Mutating an antibody Fv against the Ras-binding domain of PI3K-C2β

Target, the Ras-binding domain of human phosphatidylinositol 4-phosphate 3-kinase C2 domain-containing subunit beta: EVNLKVTVLCDRLQEALTFTCNCSSTVDLLIYQTLCYTHDDLRNVDVGDFVLKPCGLEEFLQNKHALGSHEYIQYCRKFDIDIRLQLME

Starting antibody Fv: VH: QVQLVQSGAEVKKPGSSVKVSCKASGYTSTIFRINWVRQAPGQGLEYLGIIWAGRGYTNYNEKFKGRVTITADKSTSTAYMELSSLRSEDTAVYYCARLVLEEGTVTGMKFVWGQGTMVTVSS VL: DVVMTQSPLSLPVTLGQPASISCRSSQSLRAGLDIDLLYWFQQRPGQSPRRLIYQASNLDSGVPDRFSGSGSGTDFTLKISRVEAEDVGVYYCMQKLTGLTTFGQGTKLEIK

Predicted starting complex, target first:
């Protein structure tokens, strides 16, 4: 079980949130935990309305897939590069 | 690490107002979101409301709507709760509380409480 | 408002024995990804409340593993496998699904 340090950029907050996540955690779980921070009322929040985009790449992580299954994440781990993802609606 | 320091105890007369401050220190994030909760002697916890200074957002418990005003100054990392038209039943310890992200973990989202501010309302 | 109801309100326990506290909400606390937005707090005498459990079953950092949370939807339980003297205090459940947070009445745990 491997823990990842992941920074999520939330443009509307002008803030970066850093999480320690299990590499087996799904992308939508990370999104949802971020939304728990950014929203006061969670009744009408749909995680499916959001995606995570690696900073500097024009691709999106797959919401239902594990963080560690993504090439970007594997690359960052291999080369000790900070994992930085942009939260997009 | 993150600390919430509240203003000192207050003794107030019925019909007056009280304003309690809550200063956050030791903080590395710009998210400033403060909850206010009170506890009357021998009673349970009662939620007053929340402010999110970065979004200009407040939400109040309907029980106190019209009497409670929550404000914040993000530049000084200080939140304020003002309760007006005080009654003897408003005698309580008032707490501020904040959800903070512990460095580097999602499981480290921790709820940090201030030390509490005793407000006594008596003739 | 979401009403949170705890039982029992008073819980005398012999040292070393288990304790169990029930919390019921007036509506489901289940949110996205089947996560229940239910939290447990401990308030020791003379202290500010401390979070023990977040999202129904997750143990907060620094909380002894003799504490556990279970349940879903509207019915939740906090358990202490072996009560110690330092566990004396009042325990609260809390929901944070809605924009207005609400607490249970509290359960006072005492050593008899």

The site combined a hydrophobic patch (target Leu13, Leu17 and Phe19), a helical face from Asp28 to Thr38, and a loop bearing Asp40, Asp41, Leu42 and Arg43. The heavy chain covered the patch and reached target Tyr37 and Asp40, while the light chain lay against the helix and loop.

Residues are numbered sequentially along each chain, not by an antibody scheme. Every structure and binding outcome here was predicted by computation, and none was measured. Each variant was built on and compared with the template, the best design up to that point.

1. Light-chain Gly32Tyr gave weaker predicted binding, and the starting design remained the template. This CDR-L1 glycine had only grazed target Tyr32. The variant could not be placed reliably on the target, so no contacts explained the loss.

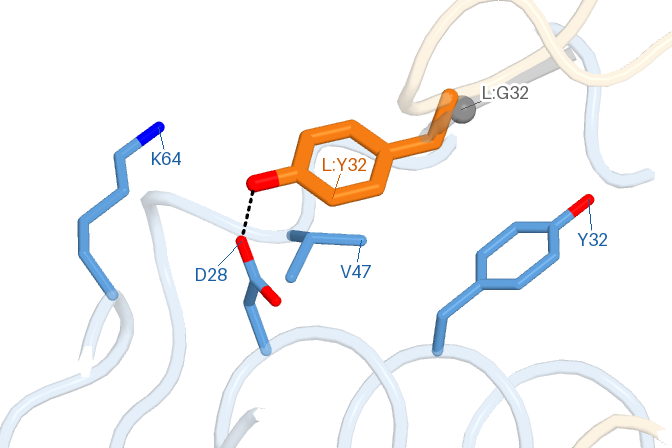
Light-chain Gly32Tyr, with the old residue gray, the new one orange, and target Asp28, Tyr32, Val47 and Lys64 blue. The close-ups each come from a single predicted structure, whose polar contacts are dashed; the text follows the consensus of the predictions, so the two can differ.

2. Heavy-chain Val106Phe/light-chain Thr98Asp left predicted affinity about the same and was not kept. In CDR-H3, phenylalanine preserved valine's packing against target Phe19 and Gln33 and its backbone hydrogen bond with Thr20, while also reaching Cys21, Ser25, Leu29 and Leu30. The aspartate lay against target Arg43, as threonine had, without forming a salt bridge.

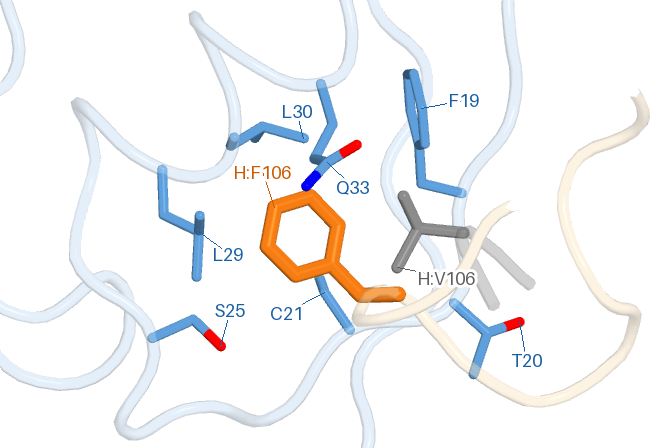
Heavy-chain Val106Phe with target Phe19, Thr20, Leu29, Leu30 and Gln33.

3. Heavy-chain Thr105Ser/light-chain Lys96Arg produced a predicted gain and became the template. The CDR-L3 lysine had skimmed target Asp40 and Leu42, whereas arginine packed against Asp40 and hydrogen-bonded to the backbone of Cys36, His39 and Asp40. Heavy-chain position 105 stayed peripheral. Arginine's broad guanidinium group suits clustered carbonyls, making it the likelier contributor, although neither mutation was tested alone.

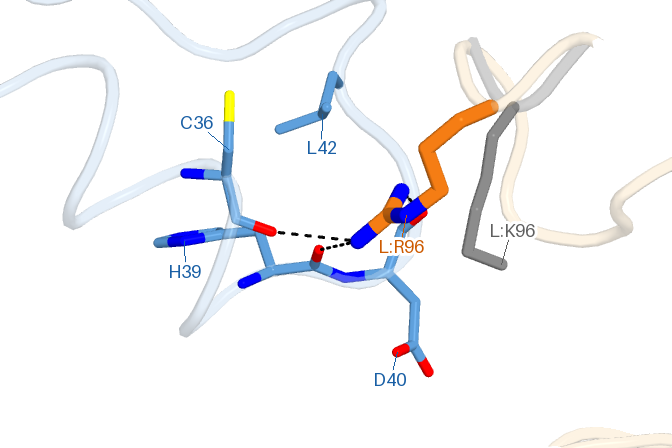
Light-chain Lys96Arg with target Cys36, His39, Asp40 and Leu42.

4. With light-chain Gly99Lys, predicted binding was essentially unchanged, and the template stood. Lysine rested against target Asp40 and Asp41, where glycine had made little contact, but formed no salt bridge. New contacts elsewhere, including a salt bridge from heavy-chain Lys74 to target Glu15, brought no net benefit.

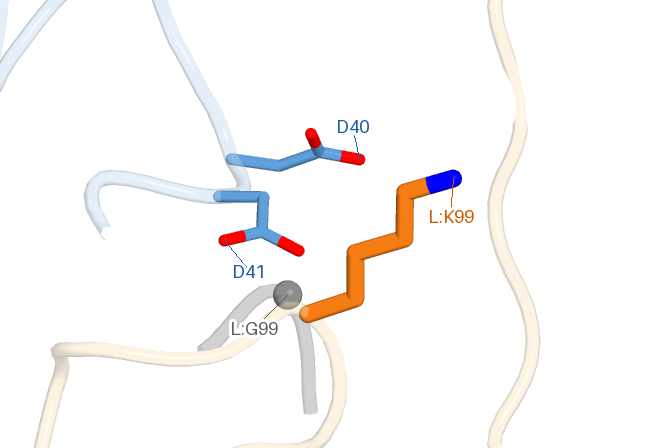
Light-chain Gly99Lys with target Asp40 and Asp41.

5. Heavy-chain Arg98Phe/Glu102Asp made no appreciable difference to predicted affinity and was set aside. Arginine's hydrogen bond to target Tyr37 disappeared, as did the bond from the glutamate's backbone to target Gln33, and neither replacement made much contact. The antibody shifted, bringing heavy-chain Ile31 onto target Thr38 and heavy-chain Leu99 onto target Tyr37, which may have compensated.

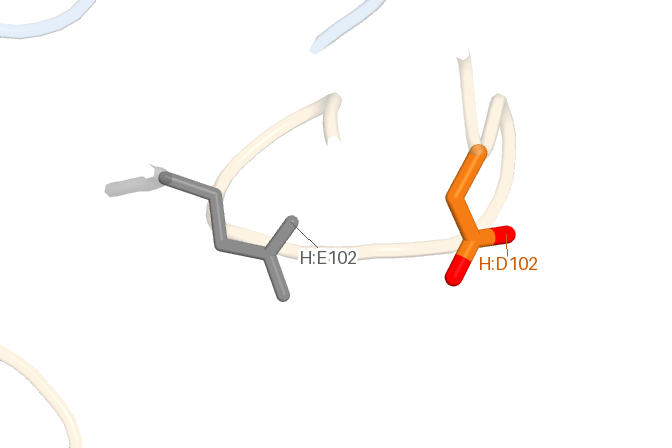
Heavy-chain Glu102Asp, with the old binder overlaid on the new pose and no target residue near enough to draw.

6. Heavy-chain Thr30Phe/Tyr57Lys was predicted to bind about as well as the template, which was retained. Phenylalanine lay along target Ala16, Leu17 and Thr18, where threonine had only brushed Glu15 and Ala16. Lysine replaced tyrosine's packing against target Asp40 with a salt bridge. The contacts did not explain why this gave no advantage.

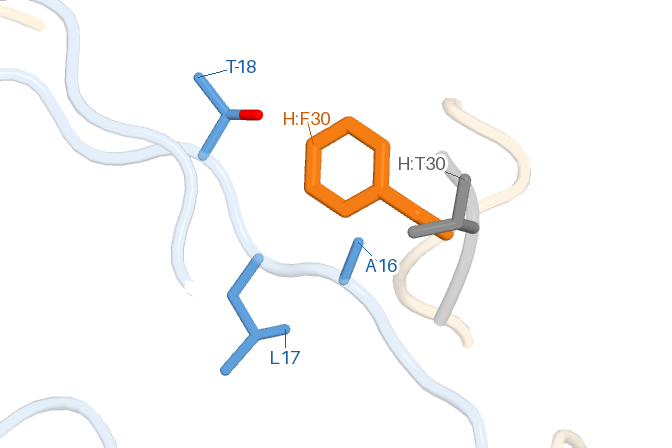
Heavy-chain Thr30Phe with target Ala16, Leu17 and Thr18.

7. Heavy-chain Gly108Pro/light-chain Gly32Ser was predicted to boost binding, and both mutations were carried forward. Neither glycine had offered much contact. Proline now packed against target Phe19, while serine met target Tyr32 and Val47 and hydrogen-bonded to the backbone of Val45 and Val47. Neighbouring light-chain Leu33 also reached target Val47. Replacing glycines may have steadied both loops, but the two contributions could not be separated.

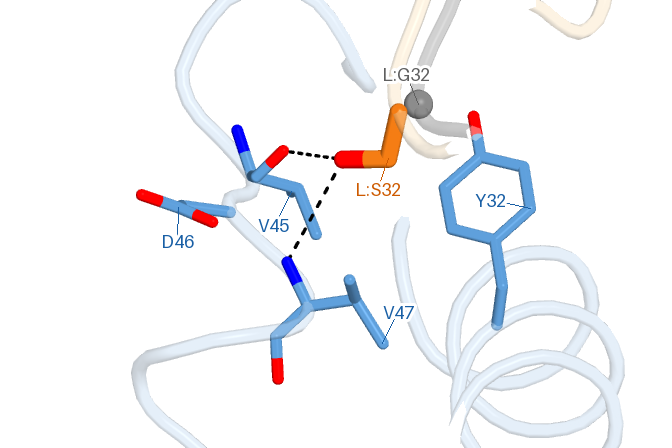
Light-chain Gly32Ser with target Tyr32, Val45, Asp46 and Val47.

8. For heavy-chain Ile50Lys, predicted affinity was higher, and the variant became the template. The CDR-H2 isoleucine had scarcely reached target Asp40; lysine lay against it and formed a salt bridge. Pairing that carboxylate with a positive charge probably explained the gain. Elsewhere, heavy-chain Ile31 settled onto target Leu13, and the backbone of heavy-chain Ser105 hydrogen-bonded to target Thr20.

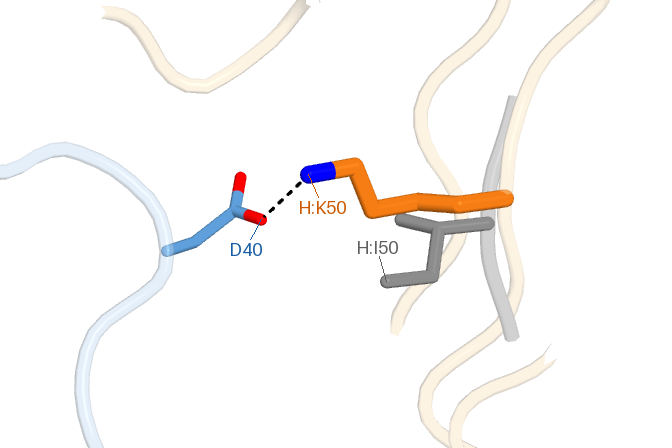
Heavy-chain Ile50Lys with target Asp40.

9. Heavy-chain Val106Glu/light-chain Leu97Tyr brought a predicted loss and was dropped. Tyrosine preserved leucine's backbone hydrogen bond with target Leu42 and its packing against Leu42 and Arg43. Glutamate exchanged valine's slight contact with target Thr20 for a hydrogen bond to Ser25, while adjacent heavy-chain Ser105 lost its bond to target Thr20. This pointed toward the glutamate without isolating it.

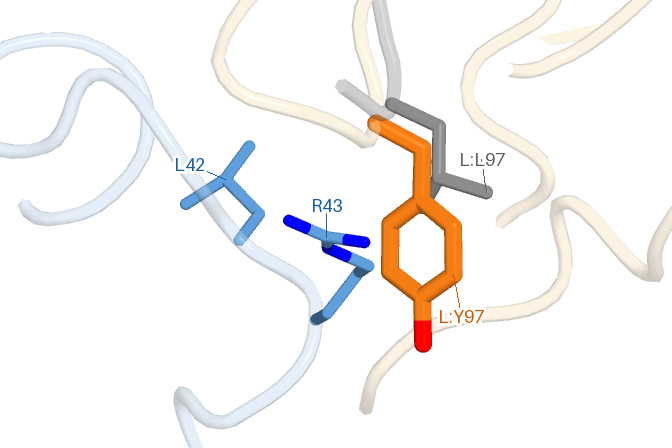
Light-chain Leu97Tyr with target Leu42 and Arg43.

10. Light-chain Leu33Ser made predicted binding much weaker, so leucine stayed. It had nestled against target Asp28, Leu29 and Val47, a partly hydrophobic surface that a small, polar serine would cover poorly. Lost packing was a plausible cause, although the variant's pose was too uncertain to show it.

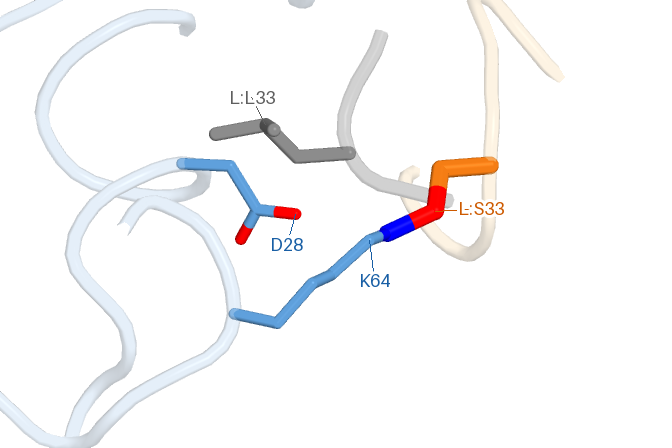
Light-chain Leu33Ser with target Asp28 and Lys64, the old binder overlaid on the new pose.

11. After heavy-chain Arg55Ile, predicted affinity held roughly level, and the template was unchanged. Arginine had sat at the fringe of target Leu13 and Thr38, whereas isoleucine packed against Leu13. The pose moved, giving heavy-chain Arg33 a salt bridge with target Glu15 but taking heavy-chain Met109 off target Tyr37. Such exchanges apparently cancelled out.

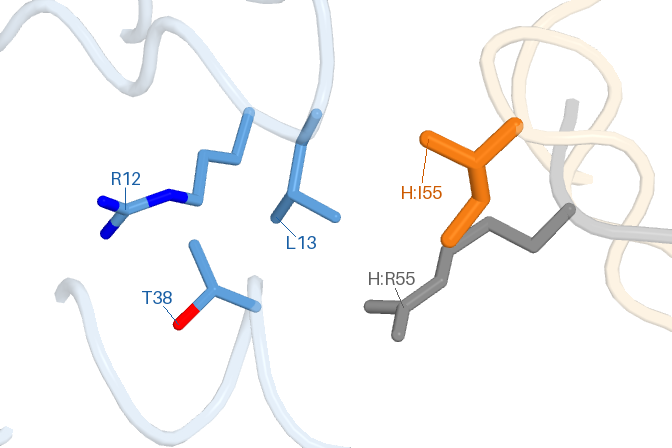
Heavy-chain Arg55Ile with target Arg12, Leu13 and Thr38.

12. Heavy-chain Arg55Ile/light-chain Leu97Tyr yielded neither a predicted gain nor a loss and was not adopted. Isoleucine again met target Leu13, and tyrosine reproduced leucine's contacts with target Leu42 and Arg43. Since the heavy-chain mutation had been neutral alone, tyrosine appeared to be an acceptable substitute.

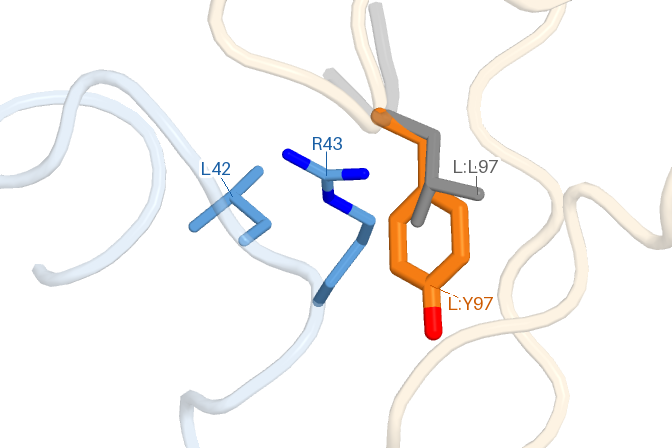
Light-chain Leu97Tyr beside target Leu42 and Arg43.

13. Heavy-chain Arg33Ile/Lys50Tyr was predicted to diminish binding and was discarded. Arginine's hydrogen bond to the backbone of target Tyr37 was lost, along with lysine's salt bridge to target Asp40. Both replacements touched that aspartate, and tyrosine hydrogen-bonded to it, but neutral contacts seemed a poor exchange for positive charge.

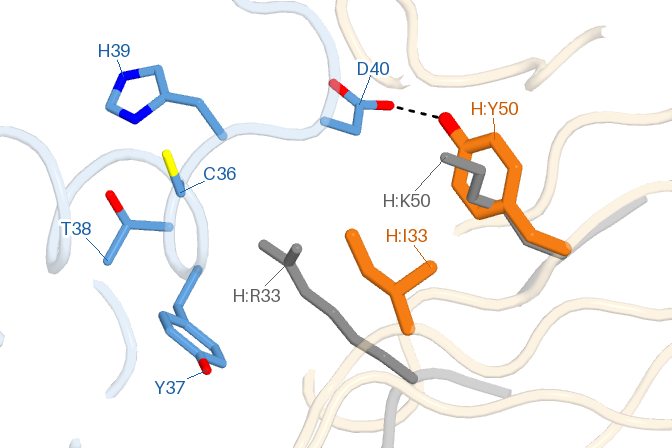
Heavy-chain Arg33Ile/Lys50Tyr with target Cys36 through Asp40.

14. With heavy-chain Asn59His/Pro108Leu, predicted affinity was lower, and neither mutation was kept. Histidine lost asparagine's faint contact with target Asp40. Leucine packed against target Leu17 and Tyr37 instead of proline's partner, Phe19, and heavy-chain Met109 left target Tyr37. Removing proline may have reshaped CDR-H3, though the histidine could also have contributed.

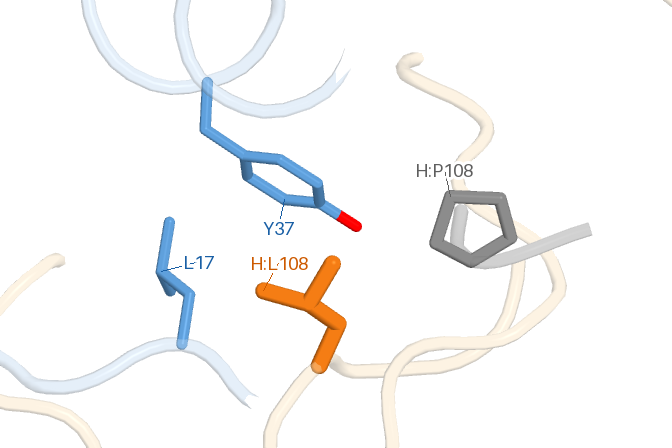
Heavy-chain Pro108Leu with target Leu17 and Tyr37, the old binder overlaid on the new pose.

15. Heavy-chain Leu101Tyr/light-chain Leu97Asn caused a large predicted loss, leaving the template in place. Tyrosine retained leucine's contact with target Leu17, adding packing against Tyr37 and a hydrogen bond to the Thr18 backbone. Asparagine made backbone hydrogen bonds with target Leu42 and Arg43 but no longer packed against Leu42. Uncovering that hydrophobic side chain may have been costly, although the bulkier tyrosine could not be cleared of blame.

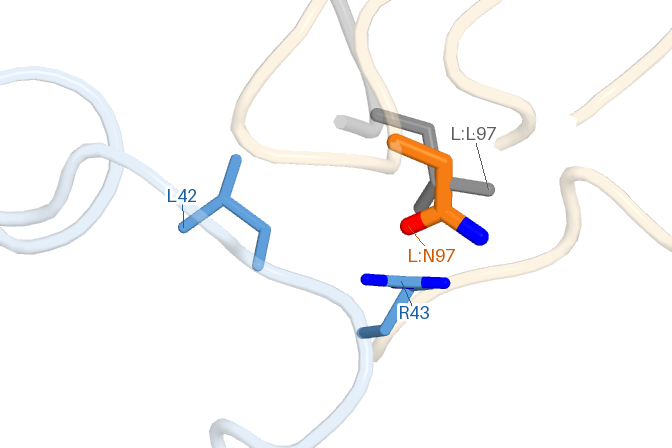
Light-chain Leu97Asn with target Leu42 and Arg43.

16. For heavy-chain Trp52Phe/light-chain Thr98His, predicted binding was far weaker, and the pair was rejected. Tryptophan had spanned target Leu13 and Thr38, but the smaller ring reached only Leu13. Heavy-chain Tyr57 also lost its hydrogen bond to target Asp40. Histidine kept threonine's packing against target Arg43 and added a hydrogen bond, so losing tryptophan seemed the likelier, though unproven, cause.

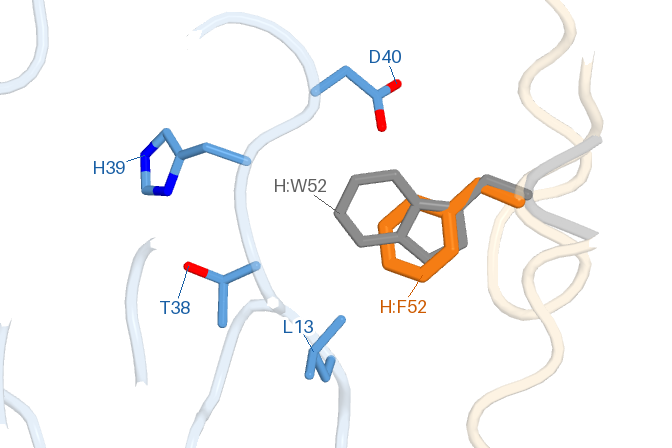
Heavy-chain Trp52Phe with target Leu13, Thr38, His39 and Asp40.

17. Heavy-chain Ser29His/Lys50His lowered predicted affinity and was not carried forward. The first histidine lost serine's hydrogen bond to target Glu15 and found no stable partner. The second replaced lysine's salt bridge to target Asp40 with a hydrogen bond, and the pose shifted. Histidine is mostly uncharged at neutral pH, so lost charge pairing was again a possible cause.

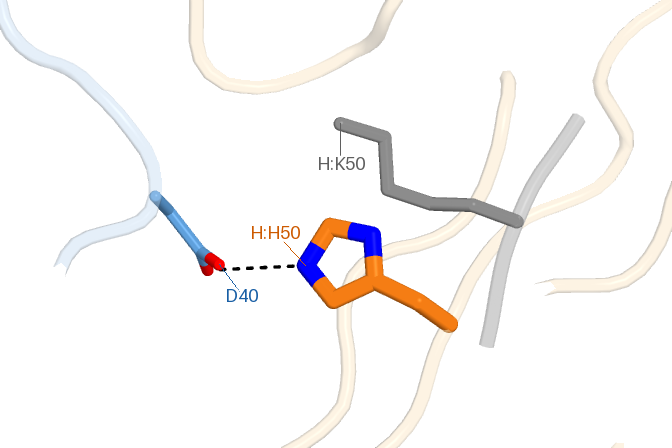
Heavy-chain Lys50His with target Asp40.

18. Heavy-chain Val106Glu alone gave weaker predicted binding, and valine was retained. In place of valine's glancing contact with target Thr20, glutamate hydrogen-bonded to the backbone of target Asn22. As in variant 9, heavy-chain Ser105 lost its bond to target Thr20. Phenylalanine had been tolerated here in variant 2, on an earlier template, suggesting that charge mattered more than size.

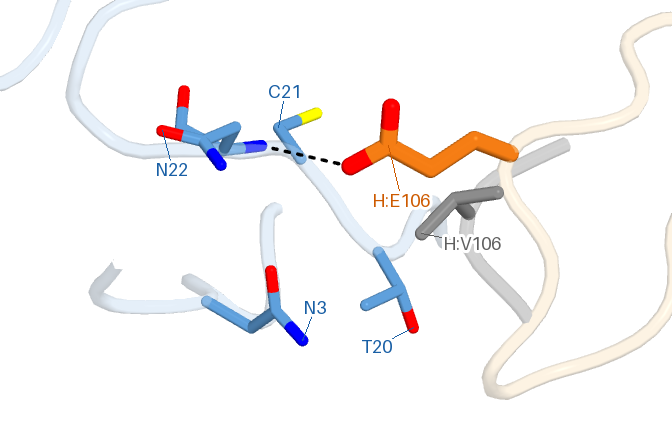
Heavy-chain Val106Glu with target Asn3, Thr20, Cys21 and Asn22.

19. Heavy-chain Arg33Ile/Lys50Ile resulted in a predicted loss, and the template stood. The first isoleucine only brushed target Tyr37, whose backbone arginine had bonded, and the second gave up lysine's salt bridge and packing with target Asp40. Reversing variant 8 probably accounted for at least part of the loss, leaving arginine's own importance unresolved.

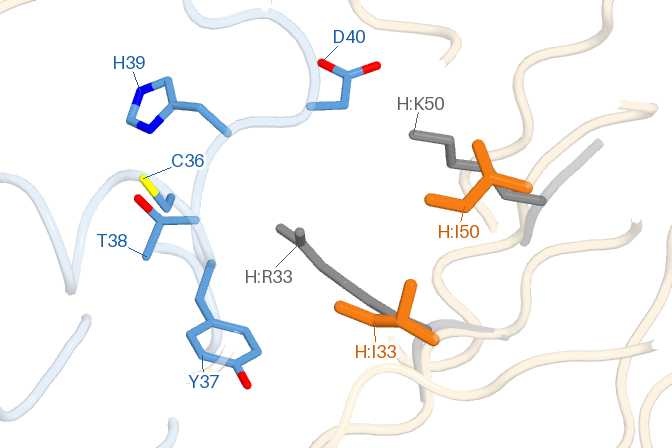
Heavy-chain Arg33Ile/Lys50Ile with target Cys36 through Asp40.

The best design overall was variant 8, carrying heavy-chain Ile50Lys/Thr105Ser/Gly108Pro and light-chain Gly32Ser/Lys96Arg. Its predicted binding was far stronger than that of the starting antibody, and its interface was modelled with moderate confidence.

Final antibody Fv: VH: QVQLVQSGAEVKKPGSSVKVSCKASGYTSTIFRINWVRQAPGQGLEYLGKIWAGRGYTNYNEKFKGRVTITADKSTSTAYMELSSLRSEDTAVYYCARLVLEEGSVTPMKFVWGQGTMVTVSS VL: DVVMTQSPLSLPVTLGQPASISCRSSQSLRASLDIDLLYWFQQRPGQSPRRLIYQASNLDSGVPDRFSGSGSGTDFTLKISRVEAEDVGVYYCMQRLTGLTTFGQGTKLEIK

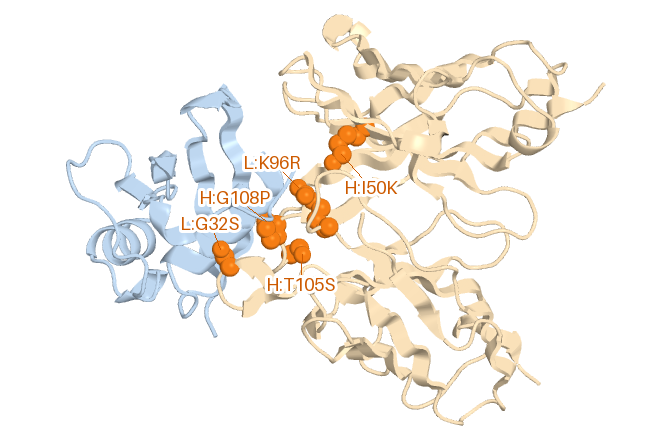
The whole final complex, with the target pale blue, the binder pale orange, and side chains that differ from the start as orange spheres.

Around target Asp40, the predictions favored precisely placed positive side chains: lysine at heavy-chain 50 for the carboxylate and, less certainly, arginine at light-chain 96 for the nearby backbone. Lysines at light-chain 99 or heavy-chain 57 brought no evident benefit, so proximity to the acidic loop did not seem sufficient.

They also favored hydrophobic cover, most clearly leucine at light-chain 33 against target Leu29 and Val47. Evidence from paired mutations supported tryptophan at heavy-chain 52 across target Leu13 and Thr38, proline at heavy-chain 108 on target Phe19, and leucine or tyrosine at light-chain 97 over target Leu42. At light-chain 32, a small serine able to bond to the target backbone appeared suitable.

The predictions argued against tyrosine at light-chain 32, glutamate at heavy-chain 106, an uncharged residue at heavy-chain 50, and small polar replacements for the leucines at light-chain 33 and, probably, 97. Extra contacts alone often left predicted binding no stronger, so the favored changes were those that matched the local chemistry while preserving these anchors.